A phenylalanine set in a loop is the landmark of this site on an FHA domain-containing protein from Chloroflexota. The binder is a 75-residue minibinder with two helices and a leading loop.

Target sequence: MKSKGKLAIHINNFGGATFVVTAPDVEGRIIGRSGNQDGFMPDIDLNDYGAREAGVSRRHAVLVNYGGDVHIIDLDSVNGTFINGERLMPNQPYRFDQGDQISIGNLVLQIEPLAEK

Starting binder: RRERLPPMNRDTAHDLARALVRALVRNGERAKGRRGRTRSVRLADGTRQLLSEDDYDTYMRAFRSLIAAARAAQQ

In silico complex, binder last:
Amino acid sequence: MKSKGKLAIHINNFGGATFVVTAPDVEGRIIGRSGNQDGFMPDIDLNDYGAREAGVSRRHAVLVNYGGDVHIIDLDSVNGTFINGERLMPNQPYRFDQGDQISIGNLVLQIEPLAEK
Amino acid sequence: RRERLPPMNRDTAHDLARALVRALVRNGERAKGRRGRTRSVRLADGTRQLLSEDDYDTYMRAFRSLIAAARAAQQ
């Protein structure tokens, strides 16, 4: 999936697009949850969707641009990151495409390019 | 069968680590003023960033893994 423009992020349990973020370029996009006193706030903050109960870490994963394509890196999360049920090695980039199911702990996301042009 | 894991080299490892540091710094700036202990990270381009201890640990684990993968790919 090309890493340009904006991405729509859907949480399977809530229908419709839940987040819109700029695709990663020189900065990554952090997936996780807020909720402690350190003030950390991820770009895709799953806190309002039962993230603590779903086992989402504060710094769970990051979306990065590698070779013009979106990749995901699990940040050594407690409960792991999965693509279509297969667990990723921590701290390594994995390419994924529209239609892949990305599990962040027990929450399942789908990420697609936002139709813009 | 389809490779999701790309070949890694040192330049890519540094680029990905920098992308992570930039995201951590931007998202951590919501920590009001100076709070607790921070760590300075010097990136390959010579810039310095200040990270919380938790962000530093996250960065170091990722960077170490990416560099190790790059070294393994050169063998």

All structures and binding effects here are computed, not measured. Mutations are always in the binder, and each variant is made from and compared with the best design so far.

Q: Arg4 reaches target Ile83, Tyr94, Arg95 and Asp100, Leu24 touches target Ile30 and Phe40, and Asn27 hydrogen-bonds to target Met41 and Asp43. Can I order Arg4Asp + Leu24Trp + Asn27Leu without worrying about losing binding?

A: No, predicted binding drops sharply, and the complex cannot be modelled reliably. Charge repulsion from target Asp100, tryptophan's bulk and lost hydrogen bonds are all possible causes.

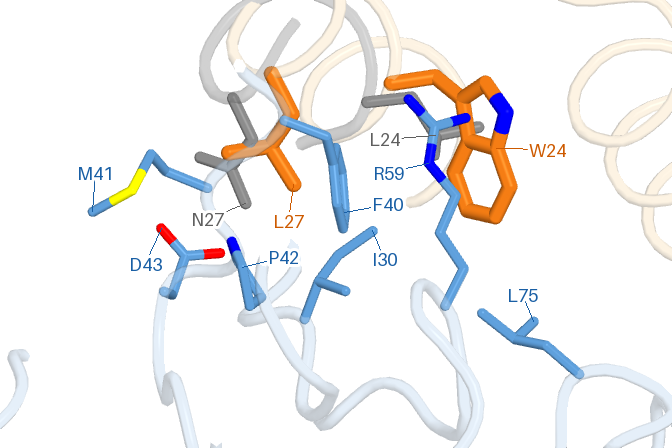
Asn27Leu and Leu24Trp near target Ile30, Phe40, Met41 and Asp43, with old side chains gray, new ones orange and target residues blue. Dashes in these pictures mark polar contacts in a single prediction; some don't hold up in repeat predictions, and the text doesn't count them.

Q: Leu20, in the first helix, rests on target Val62 and Leu75. Assume Leu20Glu were introduced. Is binding predicted to drop?

A: Yes, steeply, with no dependable binding position. Burying a charge against these hydrophobic side chains is probably costly.

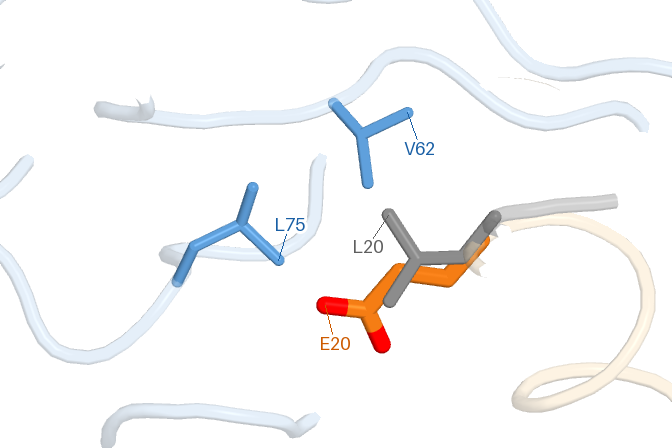
Leu20Glu with target Val62 and Leu75.

Q: Along that helix, Arg22 meets target Val26 and Glu27, Ala23 target Gly28 and Ile30, and Leu24 target Ile30 and Phe40. Is Arg22Pro + Ala23Phe + Leu24Gln predicted to bind more strongly?

A: No, it appears much weaker. The binder shifts, Phe23 lands on target Val26 and Glu27, and Pro22 and Gln24 make little contact. Proline may distort the helix, while phenylalanine may need too much room.

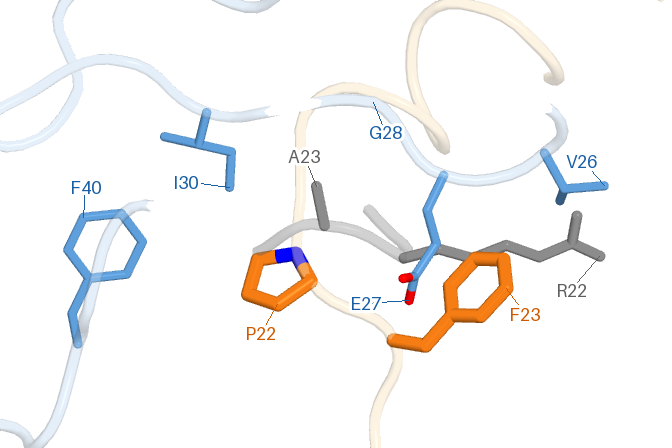
Arg22Pro and Ala23Phe near target Val26, Glu27, Gly28 and Ile30.

Q: Arg4 forms a salt bridge with target Asp100, Arg26 with target Glu27 and Asp43, and Ala62 touches target Asn91. Can I safely order Arg4Lys + Arg26Tyr + Ala62Val?

A: No, binding is expected to drop. Val62 keeps its contact, but Lys4 lets go and Tyr26 only grazes its partners. The missing salt bridges are plausible culprits.

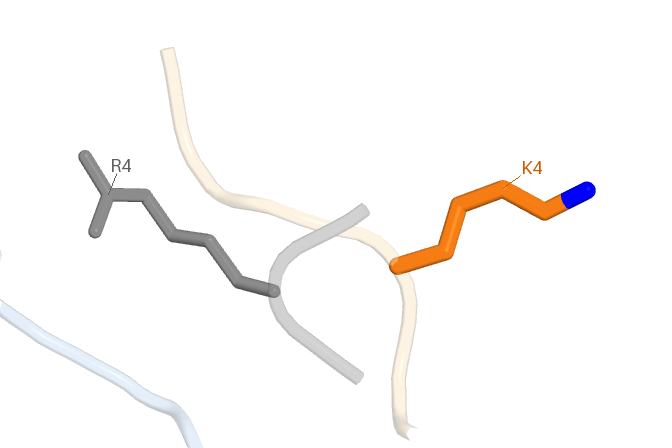
Arg4Lys, with no target residue near enough to draw.

Q: Arg1, at the tip of the leading loop, has no lasting target contact. With Arg1Leu, is binding predicted to drop?

A: No, it is predicted to rise. Leu1 settles against target Glu86, Leu88 and Tyr94, probably anchoring the loop on a partly hydrophobic patch. This mutation is carried forward.

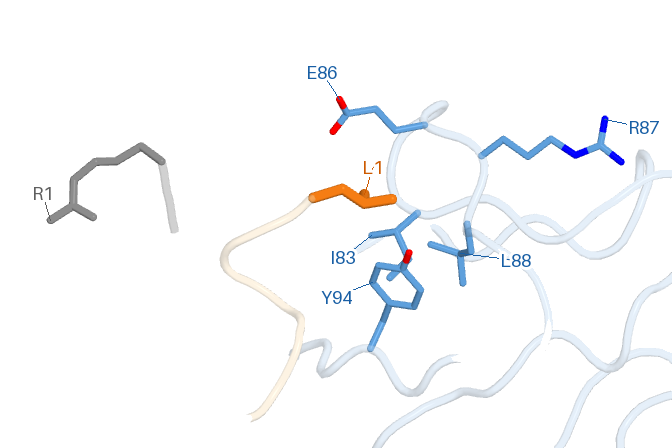
Arg1Leu with target Ile83, Glu86, Leu88 and Tyr94.

Q: Arg26 pairs with target Glu27 and Asp43, Lys32 grazes target Gly39, and Ala62 touches target Asn91. Is Arg26Met + Lys32Asn + Ala62Lys predicted to bind more strongly?

A: No, it appears far weaker, and its placement is unreliable. Methionine cannot form salt bridges, though the long Lys62 could also interfere.

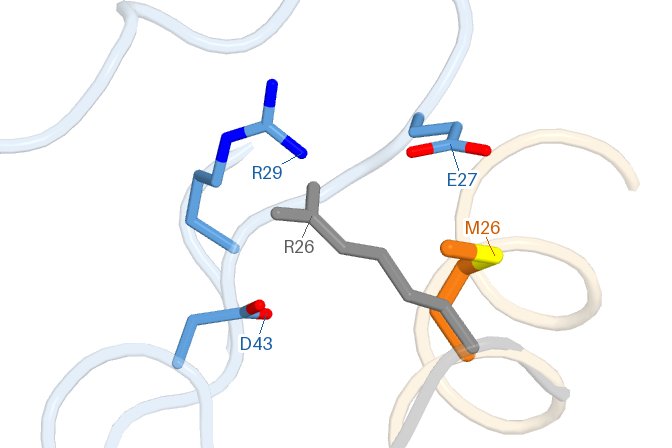
Arg26Met with target Glu27, Arg29 and Asp43.

Q: Leu24 lies on target Ile30 and Phe40, Arg34 skims target Asp38, and Asp55 in the second helix pairs with target Arg59. Can I order Leu24Val + Arg34Lys + Asp55Gly and expect to keep binding?

A: No, predicted binding falls. Val24 and Gly55 hardly reach the target, and Lys34 has no stable contact. The shorter residues probably sacrifice both packing and a charge pair.

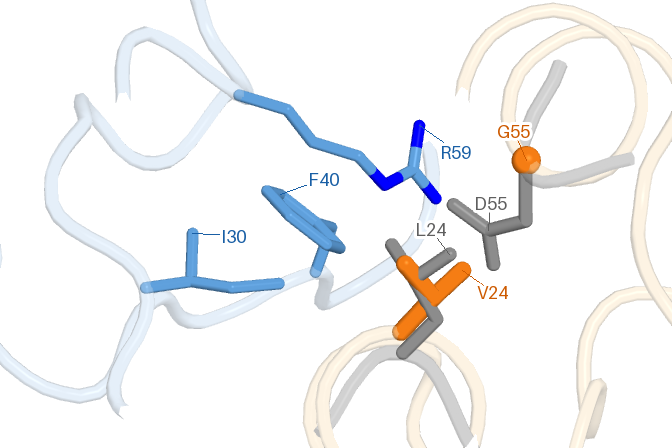
Leu24Val and Asp55Gly with target Ile30, Phe40 and Arg59.

Q: Leu16 nestles among target Val64, Tyr66 and Pro93, Arg34 skims target Asp38, and Leu66 touches target Pro93. Assume Leu16Arg + Arg34Lys + Leu66Phe were introduced. Is binding predicted to drop?

A: Yes, greatly. Arg16 leaves target Val64 and Tyr66, both it and Phe66 meet target Ile73, and Lys34 stays free. A charge in this hydrophobic patch is a likely problem, though it is not tested alone.

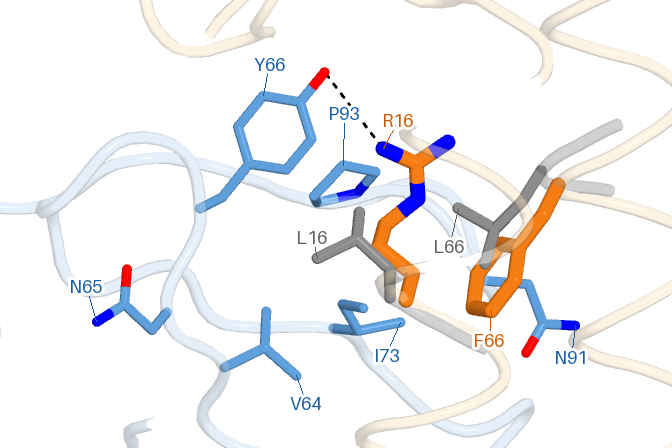
Leu16Arg and Leu66Phe near target Val64, Tyr66, Ile73 and Pro93.

Q: The backbone of Pro7 hydrogen-bonds to target Tyr66. Is Pro7Leu predicted to bind more strongly?

A: No, it appears comparable and is not kept. Leu7 makes the same bond, which suggests that the side chain matters little here.

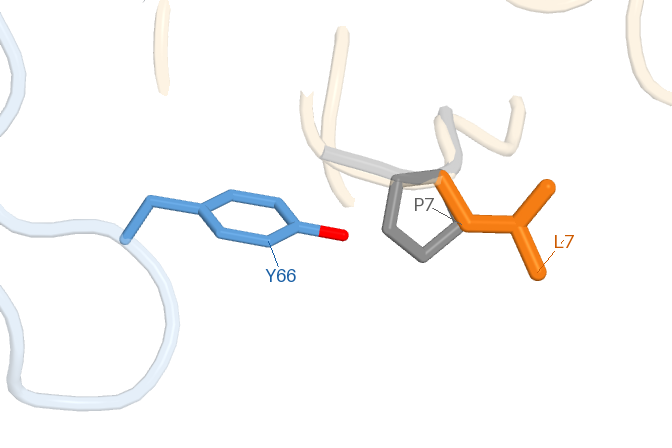
Pro7Leu with target Tyr66.

Q: Thr12 touches target Tyr66, Arg22 contacts target Val26 and Glu27, and Gly28 has no regular partner. Can I order Thr12Arg + Arg22Ile + Gly28Ser without losing binding?

A: Yes, binding is predicted to improve, and all three are carried forward. Arg12 stays on target Tyr66, Ile22 leans on target Glu27, and Ser28 brushes target Phe40 and Arg59. Replacing glycine may steady the helix, but the contacts do not clearly explain the gain.

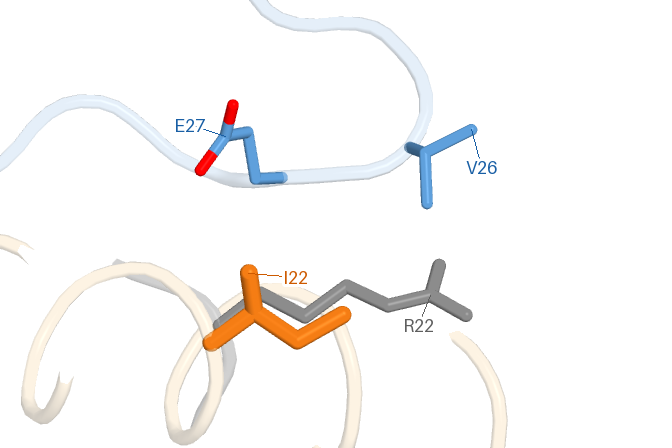
Arg22Ile with target Val26 and Glu27.

Q: Arg4 pairs with target Asp100, Leu16 sits among target Val64, Tyr66 and Pro93, and Arg61 pairs with target Asp76. Given Arg4His + Leu16Gln + Arg61Gln, is binding predicted to drop?

A: Yes, by a wide margin. His4 keeps its packing and its backbone bond to target Arg95, but both salt bridges vanish. Gln16 trades target Pro93 for a hydrogen bond to the backbone of target Asn65, which apparently cannot offset the losses.

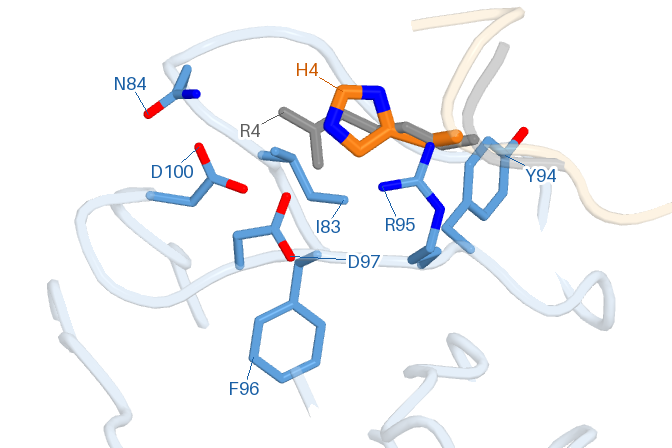
Arg4His near target Ile83, Tyr94, Arg95 and Asp100.

Q: Val21 makes no steady target contact, Asn27 lies along target Phe40 to Asp43, and Arg34 skims target Asp38. Is Val21Ala + Asn27Ala + Arg34Pro predicted to bind more strongly?

A: Yes, it appears stronger, and the trio is kept. Ala21 remains free and Pro34 grazes target Gly39. Ala27 retains target Phe40 and the backbone bond to target Met41, while binder Arg30 and Ala31 gain packing nearby. A small residue at 27 may let the helix sit closer, though no mutation is isolated.

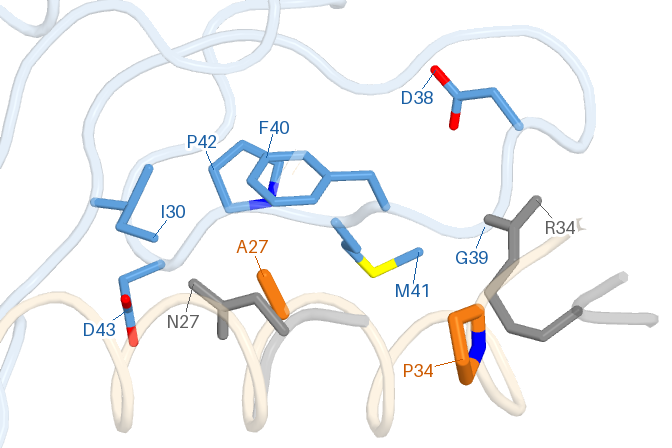
Asn27Ala and Arg34Pro beside the target loop from Asp38 to Asp43.

Q: Ala19 shares a backbone hydrogen bond with target Gly28, Arg35 touches target Gly39, and Leu66 touches target Pro93. Can I safely order Ala19Val + Arg35Lys + Leu66Asn?

A: No, a large drop is predicted. Val19 presses on target Glu27 and Val64 without that bond, while Lys35 and Asn66 disengage. Branched valine may hold the backbones apart.

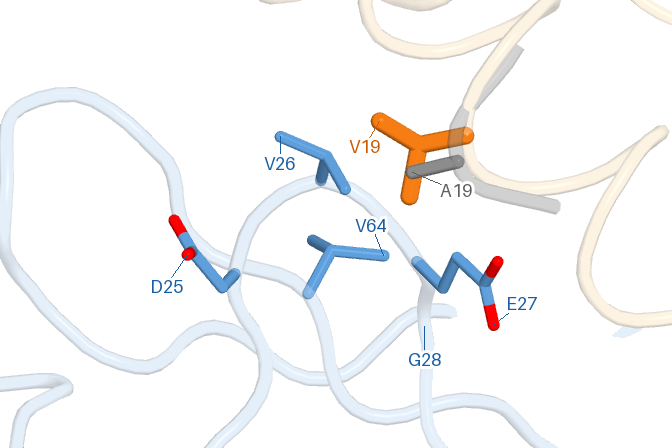
Ala19Val near target Glu27, Gly28 and Val64.

Q: Leu66, in the second helix, rests on target Pro93. Assume Leu66Tyr were introduced. Is binding predicted to drop?

A: No, it is predicted to stay level, and leucine remains. Tyr66 of the binder contacts target Ile73 and Asn91 instead. A ring seems tolerated, which points away from phenylalanine here as the cause of the earlier loss.

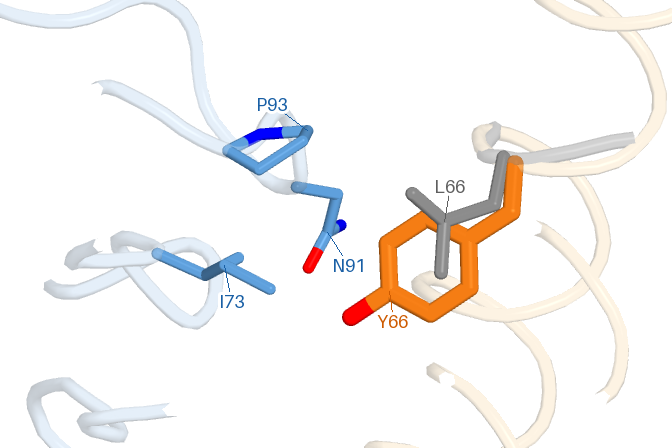
Leu66Tyr with target Ile73, Asn91 and Pro93.

Q: Leu5, in the leading loop, lies against target Tyr94. Is Leu5Ile predicted to bind more strongly?

A: No, it appears about equal and is not adopted. Ile5 keeps that contact and adds target Gln92, so either hydrophobic shape seems to serve.

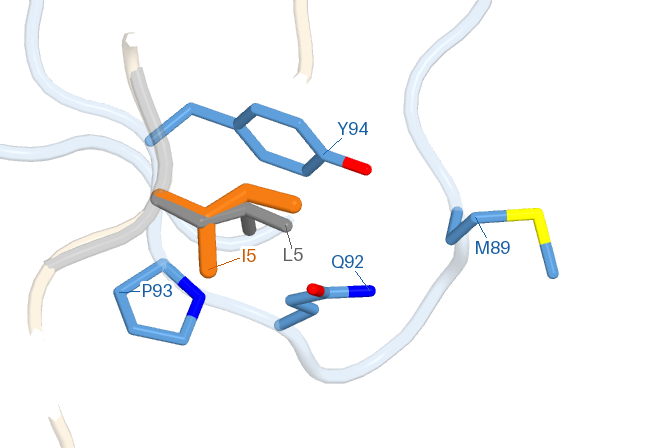
Leu5Ile near target Gln92 and Tyr94.

Q: Arg12 touches target Tyr66, Leu20 target Val62 and Leu75, and Ala27 target Phe40 and Met41. Can I order Arg12Leu + Leu20Tyr + Ala27Arg without losing binding?

A: No, predicted binding falls heavily. Leu12 keeps its partner, and Tyr20 adds target Ile30. Arg27 forms a salt bridge with target Asp43, but binder Arg30 loses contacts there and at target Met41. The larger residues may crowd the interface.

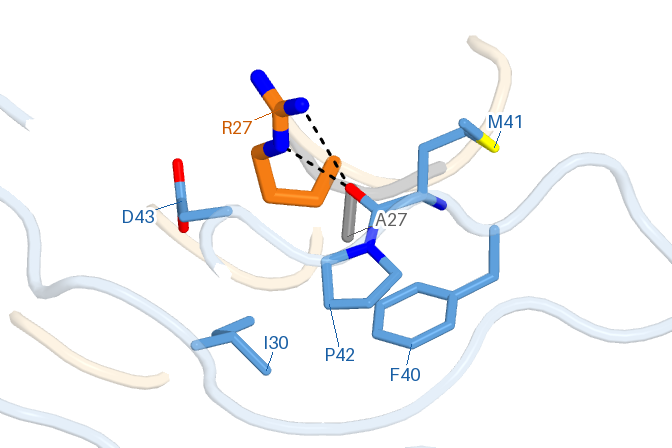
Ala27Arg near target Ile30, Phe40, Met41 and Asp43.

Q: Ala27 and Ala31 both touch target Phe40, and Gly33 grazes target Gly39. With Ala27Lys + Ala31Val + Gly33Phe, is binding predicted to drop?

A: Yes, it is predicted to weaken. Lys27 pairs with target Glu27 and Asp43 but approaches the positive target Arg29, and binder Arg30 loses its salt bridge. Val31 leaves target Phe40, and Phe33 finds no partner. Extra bulk again seems a poor fit beside this loop.

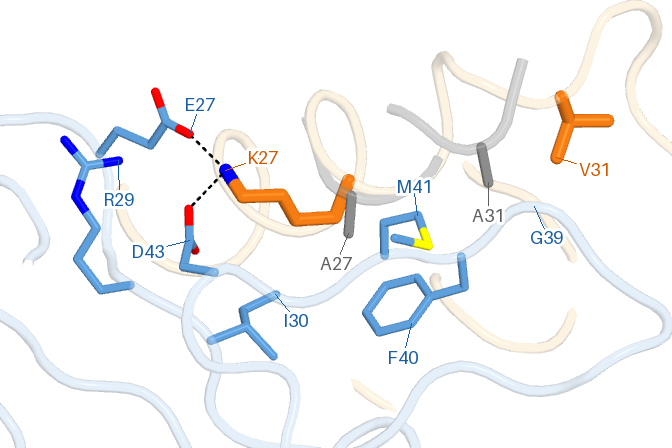
Ala27Lys and Ala31Val near target Glu27, Arg29, Phe40 and Asp43.

The best design overall carries Arg1Leu + Thr12Arg + Val21Ala + Arg22Ile + Asn27Ala + Gly28Ser + Arg34Pro. Its modelled interface is confident, and its predicted binding is far better than at the start.

Final binder: LRERLPPMNRDRAHDLARALAIALVRASERAKGPRGRTRSVRLADGTRQLLSEDDYDTYMRAFRSLIAAARAAQQ

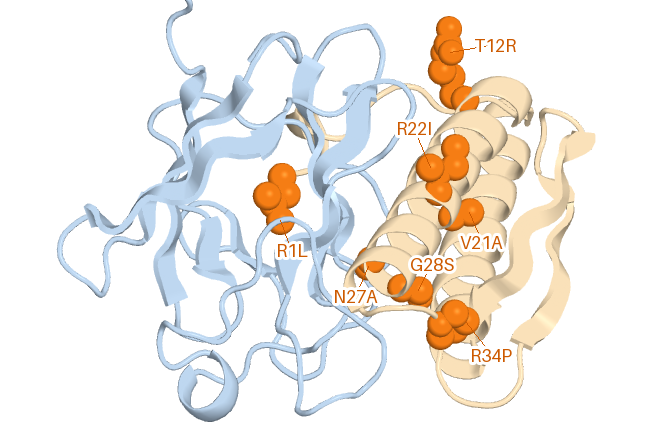
The final complex, with the target pale blue, the binder pale orange and side chains changed from the start as orange spheres.

The predictions favor a hydrophobic core of binder leucines: Leu16 on target Val64, Tyr66 and Pro93, Leu20 on target Val62 and Leu75, and Leu24 on target Ile30 and Phe40. Another leucine at binder position 1 anchors the leading loop near target Leu88 and Tyr94. Around these, they favor salt bridges from binder Arg4 to target Asp100, Arg26 to target Glu27, Asp55 to target Arg59 and Arg61 to target Asp76.

They also favor alanine at binder positions 19, 23, 27 and 31, where the helix runs close to the target, while positions 5, 7 and 66 allow some change. Avoid charge in the core, bulk at the alanine positions and proline within the first helix. Most of these preferences are inferred from combined mutations, and only the gain from Leu1 and the cost of Glu20 are isolated.